The surface this binder covered was a stretch of beta strands, edged by loops and a helix, that mixed hydrophobic and charged side chains. It belonged to a plasmid pRiA4b Orf3-like domain-containing protein from Aeromonadales.

The target sequence: MQYLLKVTLKDAELWRLLAVDGRADLAFLGELMALAFGYPKGERSFEYGGKLYKAGISGQLQSKAEVLTFDSLNIEAEEEFTYYVGAGETLPHKVSVMKKVDKLDCLMPSCLFGSGSLPEGDLTLKSIKEHLDSIEENRLDMREATTRMRTYGSFRTGSEDIMSLAGADPISFKVQ

The starting design, a 65-residue minibinder: GFTLFEMTVIMIKSIEPKEREKFLKGHIEKLERNRKTGVNDFSISPEQLEEAIKESKELYKKEFG

Here is the predicted structure of the unmutated complex.
């Protein structure tokens, strides 16, 4: 399945609307979300249905949850779950499943919309919220966010064929 | 499949009504800039881009014109 996900930092005007394929495993998905915001390397985890799934950033599988595909969680449209980013502190994000369909008419993965940006330096709820009080929310380059997400997928798997098996489209090479 | 316009409508419904006109106007301007420059912010085909522009403008006229 393909998903339209709205990922929002808890109680903050920092969010991204992402198009992702559910064949991505949770470790892959966690890093795609982090790259959409530009979070540094760190721990990633998901919380759904009272269960905690740790999604590491290493190339090694760490647990049973790290090999589960997003599709395997059977999350439906209008449901929510939590995504945690380890940075200057643990940062909780609400993830809303805005749509679940067989096919979205864009290349996978993509960052389609967003608001807000991360400050330089230490990343805490306080430092991020202080930064977001700035007026400049429209400086995010969605194409650049999408490129980071797709480049990570290609680098991590070592080939476009492996990215296709994980539900990602090839790196876009028709920008003309 | 599920089109960029349909995804845009879902996004618009998730924001405050008073902010919707500004969002849609800004989105249309971005789509038109993509058409003019060849930049592909939404990773869609040129045909899908033309459909998104047409439908977004029709929505703007209907709701805010």
């Amino acid at each position: 399945m393909q998903y339209l996900l709205k990922v929002t930092l808890k109680d903050a005007e920092l969010w991204r609307l992402l198009a992702v394929d559910g064949r991505a495993d949770l470790a892959f998905l966690g890093e795609l979300m982090a790259l959409a915001f530009g979070y540094p390397k760190g721990e990633r985890s998901f919380e759904y249905g009272g269960k905690l799934y740790k999604a590491g950033i290493s190339g090694q599988l760490q647990s049973k949850a790290e090999v589960l595909t997003f599709d395997s969680l059977n999350i439906e449209a209008e449901e929510e779950f939590t995504y945690y980013v380890g940075a200057g502190e643990t940062l909780p994000h609400k993830v809303s499943v805005m749509k679940k369909v067989d096919k979205l008419d864009c290349l996978m993965p993509s960052c389609l919309f967003g608001s807000g940006s991360l400050p330089e330096g230490d990343l805490t709820l306080k430092s991020i919220k202080e930064h977001l009080d700035s007026i400049e929310e429209n400086r995010l380059d969605m194409r650049e966010a999408t490129t980071r997400m797709r480049t990570y997928g290609s680098f991590r798997t070592g080939s476009e064929d492996i990215m296709s098996l994980a539900g990602a489209d090839p790196i876009s090479f028709k920008v003309q | 499949g599920f089109t960029l316009f349909e995804m845009t409508v879902i996004m618009i419904k998730s924001i405050e009504p008073k902010e919707r006109e500004k969002f849609l106007k800004g989105h249309i301007e971005k789509l038109e800039r993509n058409r003019k420059t060849g930049v592909n912010d939404f990773s869609i085909s040129p045909e899908q881009l033309e459909e998104a522009i047409k439908e977004s403008k029709e929505l703007y006229k209907k709701e805010f014109g």

At the outset, the binder's first helix lay on the strands, and loops on either side reached the rim of the site. Nothing was measured: both the structures and the effects on binding were computed.

## Trial 1: M11A+K30T

With M11A+K30T, predicted affinity increased, and both mutations were kept. In the binder's first helix, Met11 had lain against target Trp15, Leu17 and Phe113, whereas alanine reached only Phe113. Binder Ser14 and Ile15 gained contacts with target Lys6 and Trp15, respectively, so the smaller residue may have let the helix settle. Position 30 only grazed the target either way, though neither mutation was tested alone.

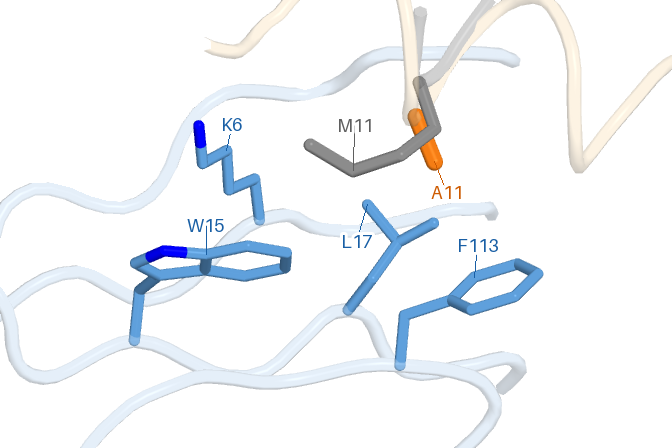
M11A beside target Lys6, Trp15, Leu17 and Phe113, with the old side chain gray, the new one orange and the target blue. Each close-up shows one of several predicted models, with close polar atoms joined by dashes; some don't hold up in repeat predictions, and the text doesn't count them.

## Trial 2: I10V

I10V made the modelled interaction stronger and joined the running best. Valine, one carbon smaller, still met target Leu4, Met98 and Lys99, and binder Met7 now reached target Cys106. Less bulk may have allowed the helix a closer fit.

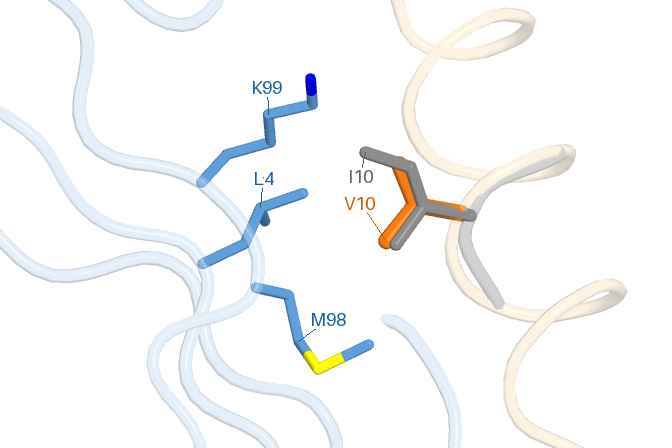
I10V with target Leu4, Met98 and Lys99.

## Trial 3: F42R+S43R

F42R+S43R was predicted to diminish binding sharply and was dropped. In a binder loop, Phe42 had rested on target Leu112, Phe113 and Met142; arginine kept only Leu112, adding a hydrogen bond to its backbone. Binder Ser43 had hydrogen-bonded to target Arg150, which now faced another positive charge. Lost packing and repulsion could both have contributed.

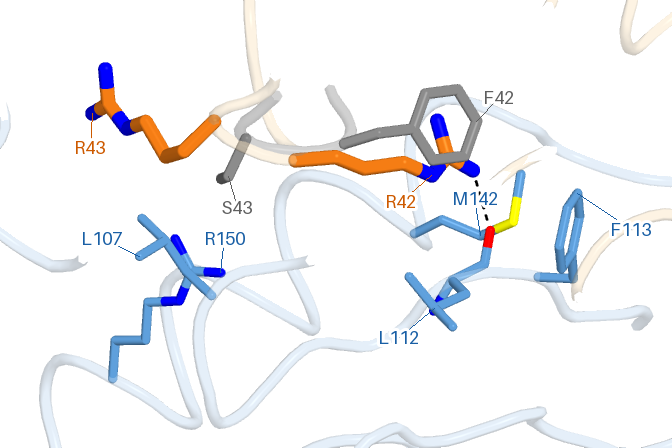
F42R+S43R among target Leu107, Leu112, Phe113, Met142 and Arg150.

## Trial 4: G1S+F42W

G1S+F42W was expected to hurt, so the running best stood. Serine, like glycine, only brushed target Lys103 and Asp105. Tryptophan hydrogen-bonded to the backbone of target Leu112 but lost Phe113, suggesting that a larger ring fitted this spot less well.

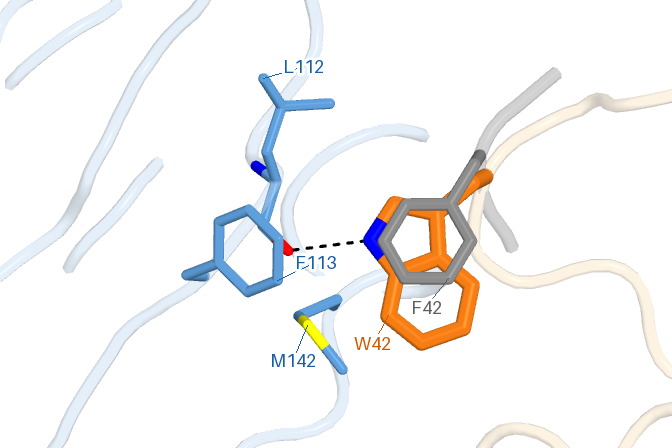
F42W with target Leu112, Phe113 and Met142.

## Trial 5: M7V+I15S

Predicted affinity decreased steeply with M7V+I15S, which was discarded. Binder Met7 had reached target Leu4, Leu104 and Cys106, while binder Ile15 covered target Trp15. Both replacements removed hydrophobic surface, a plausible cause, but the variant could not be placed reliably enough to read its contacts.

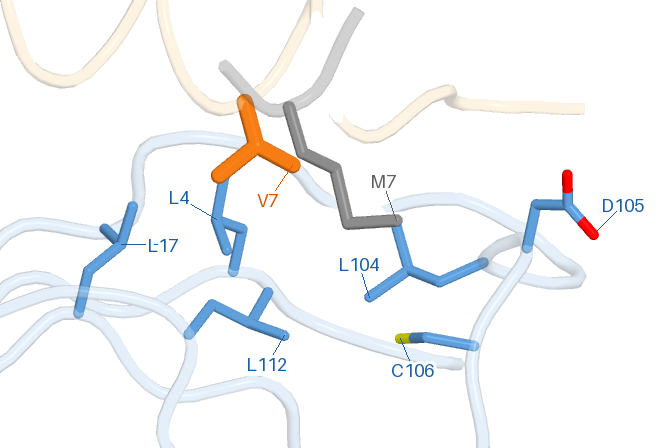
M7V near target Leu4, Leu104, Cys106 and Leu112.

## Trial 6: G1V+D41F

G1V+D41F left the modelled interaction much weaker and was set aside. Valine pressed against target Lys103 and Asp105. Binder Asp41 had skimmed target Arg143, whereas phenylalanine lay on Asp141, Met142 and Arg143. Contact grew, but perhaps at the cost of shielding charged groups from water.

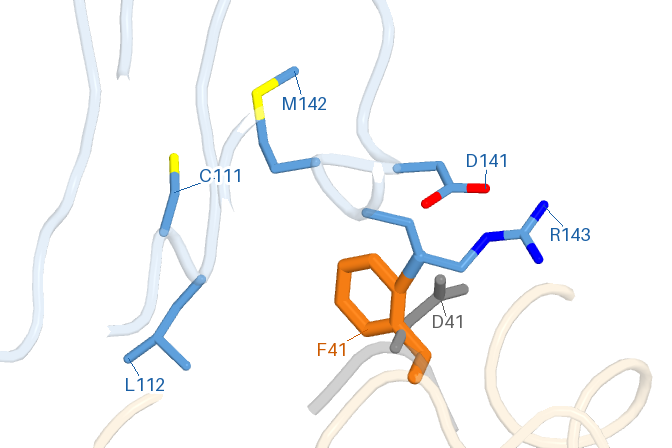
F41 of the D41F mutation beside target Asp141, Met142 and Arg143.

## Trial 7: F23M+Q48Y

F23M+Q48Y was expected to hurt badly and went no further. In the binder's second helix, Phe23 had leaned on target Phe113; methionine met target Trp15 instead, and binder Phe42 also lost Phe113. Tyrosine settled on target Asp105, which glutamine had hardly reached. Disruption of the aromatic cluster around Phe113 seemed a likely contributor.

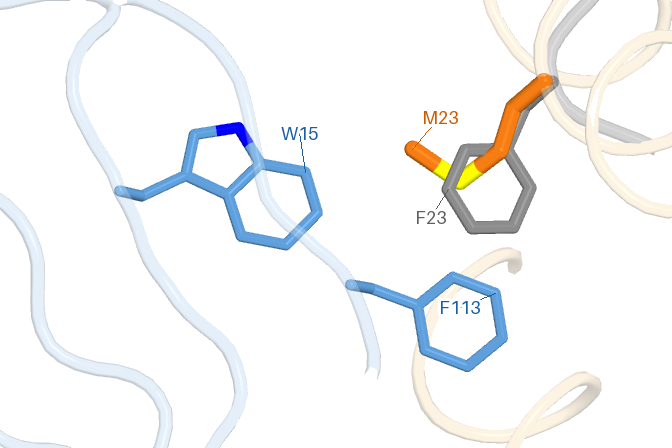
F23M with target Trp15 and Phe113.

## Trial 8: M7W

M7W alone brought a large decrease in predicted affinity and was not kept. No dependable binding arrangement emerged. Flexible methionine had fitted among target Leu4, Leu104 and Cys106, where a rigid double ring was probably too bulky.

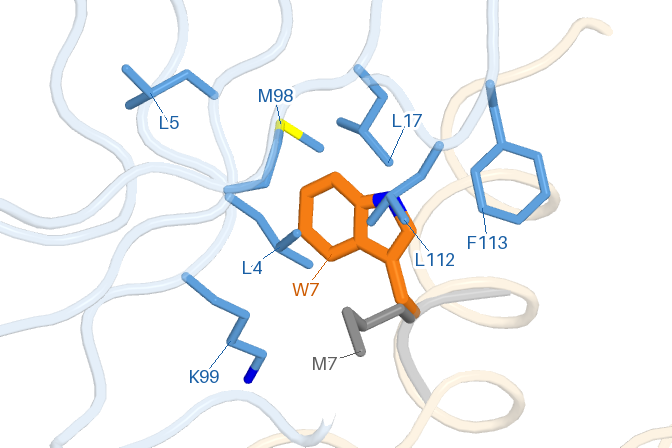
M7W laid onto the earlier design's pose, near target Leu4, Leu17, Met98 and Leu112.

## Trial 9: G1N+T8I

The modelled interaction got far weaker with G1N+T8I, leaving the running best unchanged. Asparagine made closer contact than glycine and hydrogen-bonded to target Asp105. Isoleucine, like threonine, touched target Phe113, but binder Phe42 lost that residue, possibly crowded out by the larger side chain.

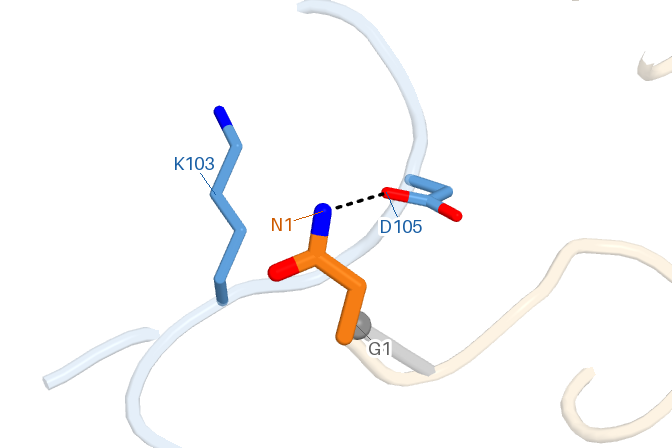
G1N with target Lys103 and Asp105.

## Trial 10: F2V+F42E

F2V+F42E was predicted to diminish binding greatly and was rejected. Valine kept the backbone hydrogen bonds to target Lys103 and Asp105 but no longer reached target Leu4 or Lys99. Glutamate left Phe42's hydrophobic patch, presumably a poor home for a charge, and the binder shifted on the target.

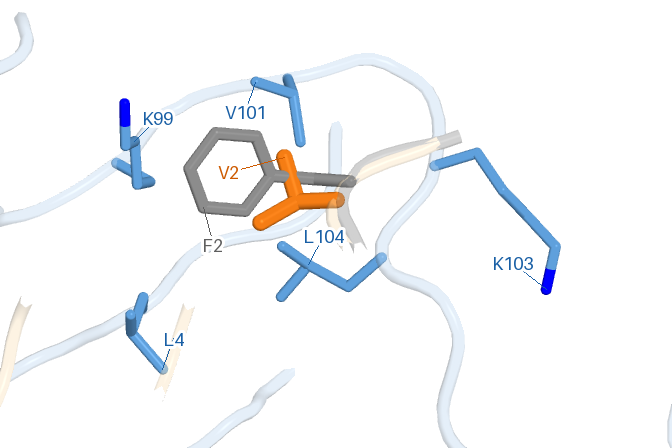
F2V near target Leu4, Lys99, Val101 and Leu104.

## Trial 11: F2L+G26D

F2L+G26D was predicted to boost binding and became the running best. Leucine gave up target Leu4 and Val101 but retained Lys99, Leu104 and the backbone hydrogen bonds. Position 26 had no consistent target contact before or after, so the contacts did not explain the gain. Replacing glycine may have steadied the binder's second helix.

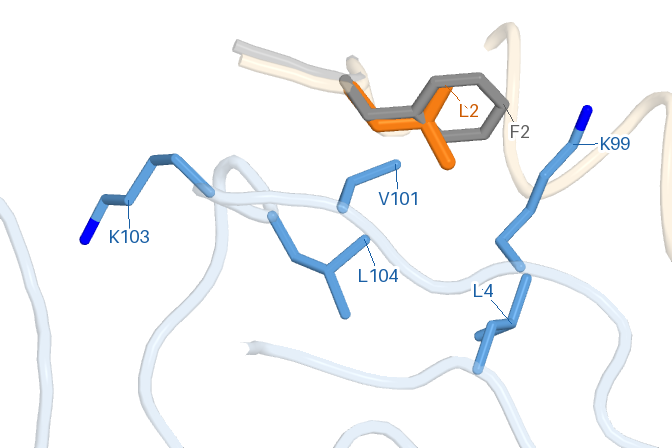
F2L near target Leu4, Lys99, Val101 and Leu104.

## Trial 12: F23A

Predicted affinity decreased with F23A, so phenylalanine stayed. Alanine could not reach target Phe113, and binder Phe42 lost its contact there too. This single mutation suggested that Phe23 both engaged the target and supported its aromatic partner in the binder.

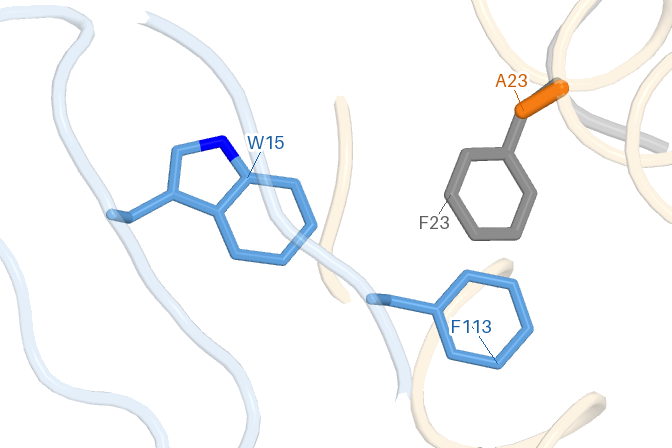
F23A with target Trp15 and Phe113.

## Trial 13: A11E+F42M

A11E+F42M was expected to hurt severely and was abandoned. Binder Ala11 and Phe42 had both touched target Phe113. Putting a charge beside that ring while removing an aromatic neighbor may have spoiled the patch, but the variant's placement was too uncertain to tell.

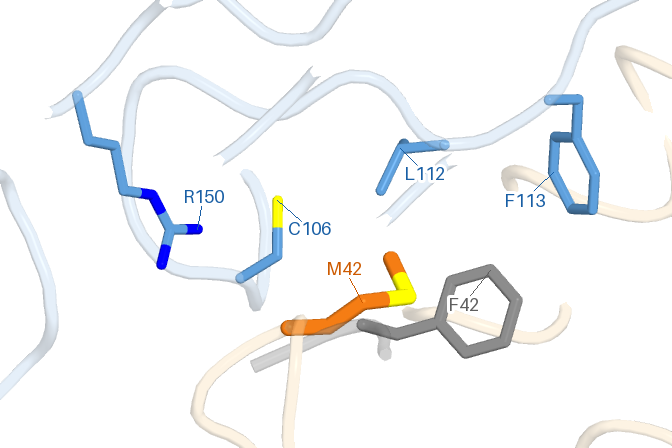
F42M laid onto the earlier design's pose, near target Cys106, Leu112, Phe113 and Arg150.

## Trial 14: V10T+S45M

The modelled interaction got stronger with V10T+S45M, and both were carried forward. Threonine, shaped like valine but more polar, kept target Leu4, Met98 and Lys99. Position 45 made no lasting target contact in either form, but nearby binder Ser43 gained a backbone hydrogen bond with target Leu107. The loop may have seated better, though either mutation could have been responsible.

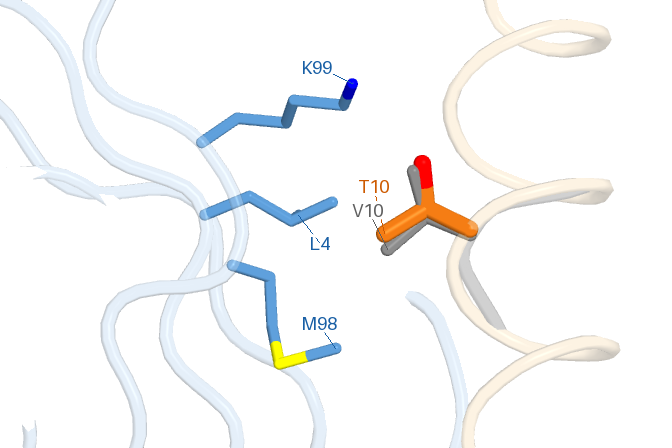
V10T with target Leu4, Met98 and Lys99.

## Trial 15: L2E+T10V

L2E+T10V was predicted to diminish binding and was not adopted. Glutamate kept leucine's contacts and added a salt bridge to target Lys99, while the restored valine met the same residues as threonine. However, binder Gly1 lost its backbone hydrogen bond to target Asp105, and binder Met7 lost target Cys106. The new charge pair apparently did not offset these changes.

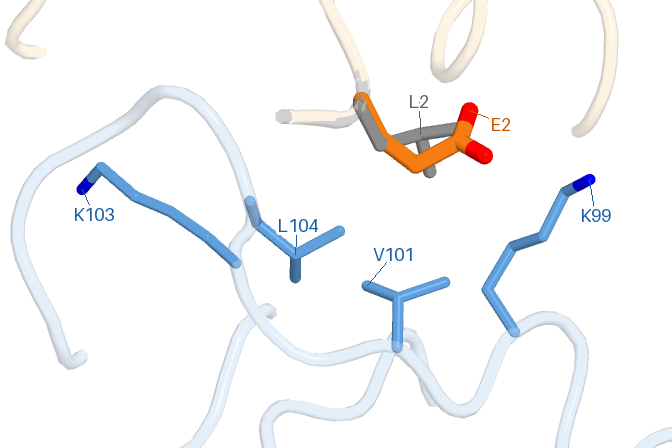
L2E near target Lys99, Val101, Lys103 and Leu104.

## What the target wanted

The overall best design came from trial 14 and carried F2L+I10T+M11A+G26D+K30T+S45M. Its predicted affinity was far above the start's, and its interface was modelled with confidence.

The final sequence: GLTLFEMTVTAIKSIEPKEREKFLKDHIETLERNRKTGVNDFSIMPEQLEEAIKESKELYKKEFG

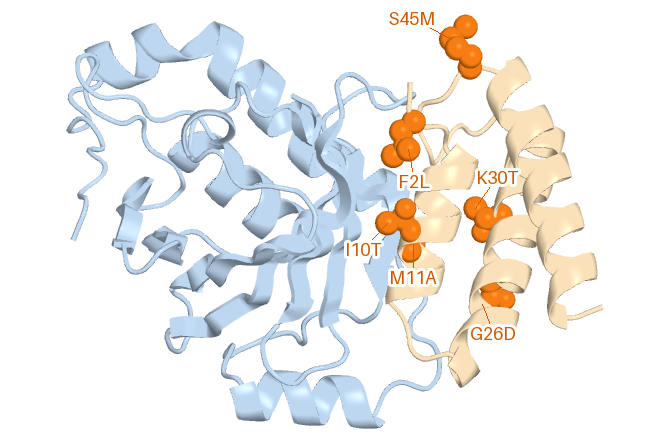
The final complex, with the target pale blue, the binder pale orange and side chains that differ from the start as orange spheres.

The predictions favored surrounding target Phe113 with binder Phe23 and Phe42, alongside Thr8, a small Ala11 and His27. Along the first helix, they favored flexible Met7 against target Leu4, Leu104, Cys106 and Leu112, with compact, branched threonine or valine at position 10.

At the rim, they favored glycine at binder position 1 and leucine at 2, whose backbones bonded to the target's Lys103–Asp105 loop, and serine at 43, facing target Leu107 and Arg150. In the final model, binder Asp26 also formed a salt bridge with target Arg139, a pairing not seen when it was introduced.

The clearest things to avoid, each tested alone, were tryptophan at binder position 7 and removal of the ring at 23. Paired mutations also argued, less directly, against replacing Phe42, putting charge beside target Phe113 or arginine opposite target Arg150, and adding bulk at binder positions 1, 41 and 48. Extra contact alone did not reliably raise predicted affinity.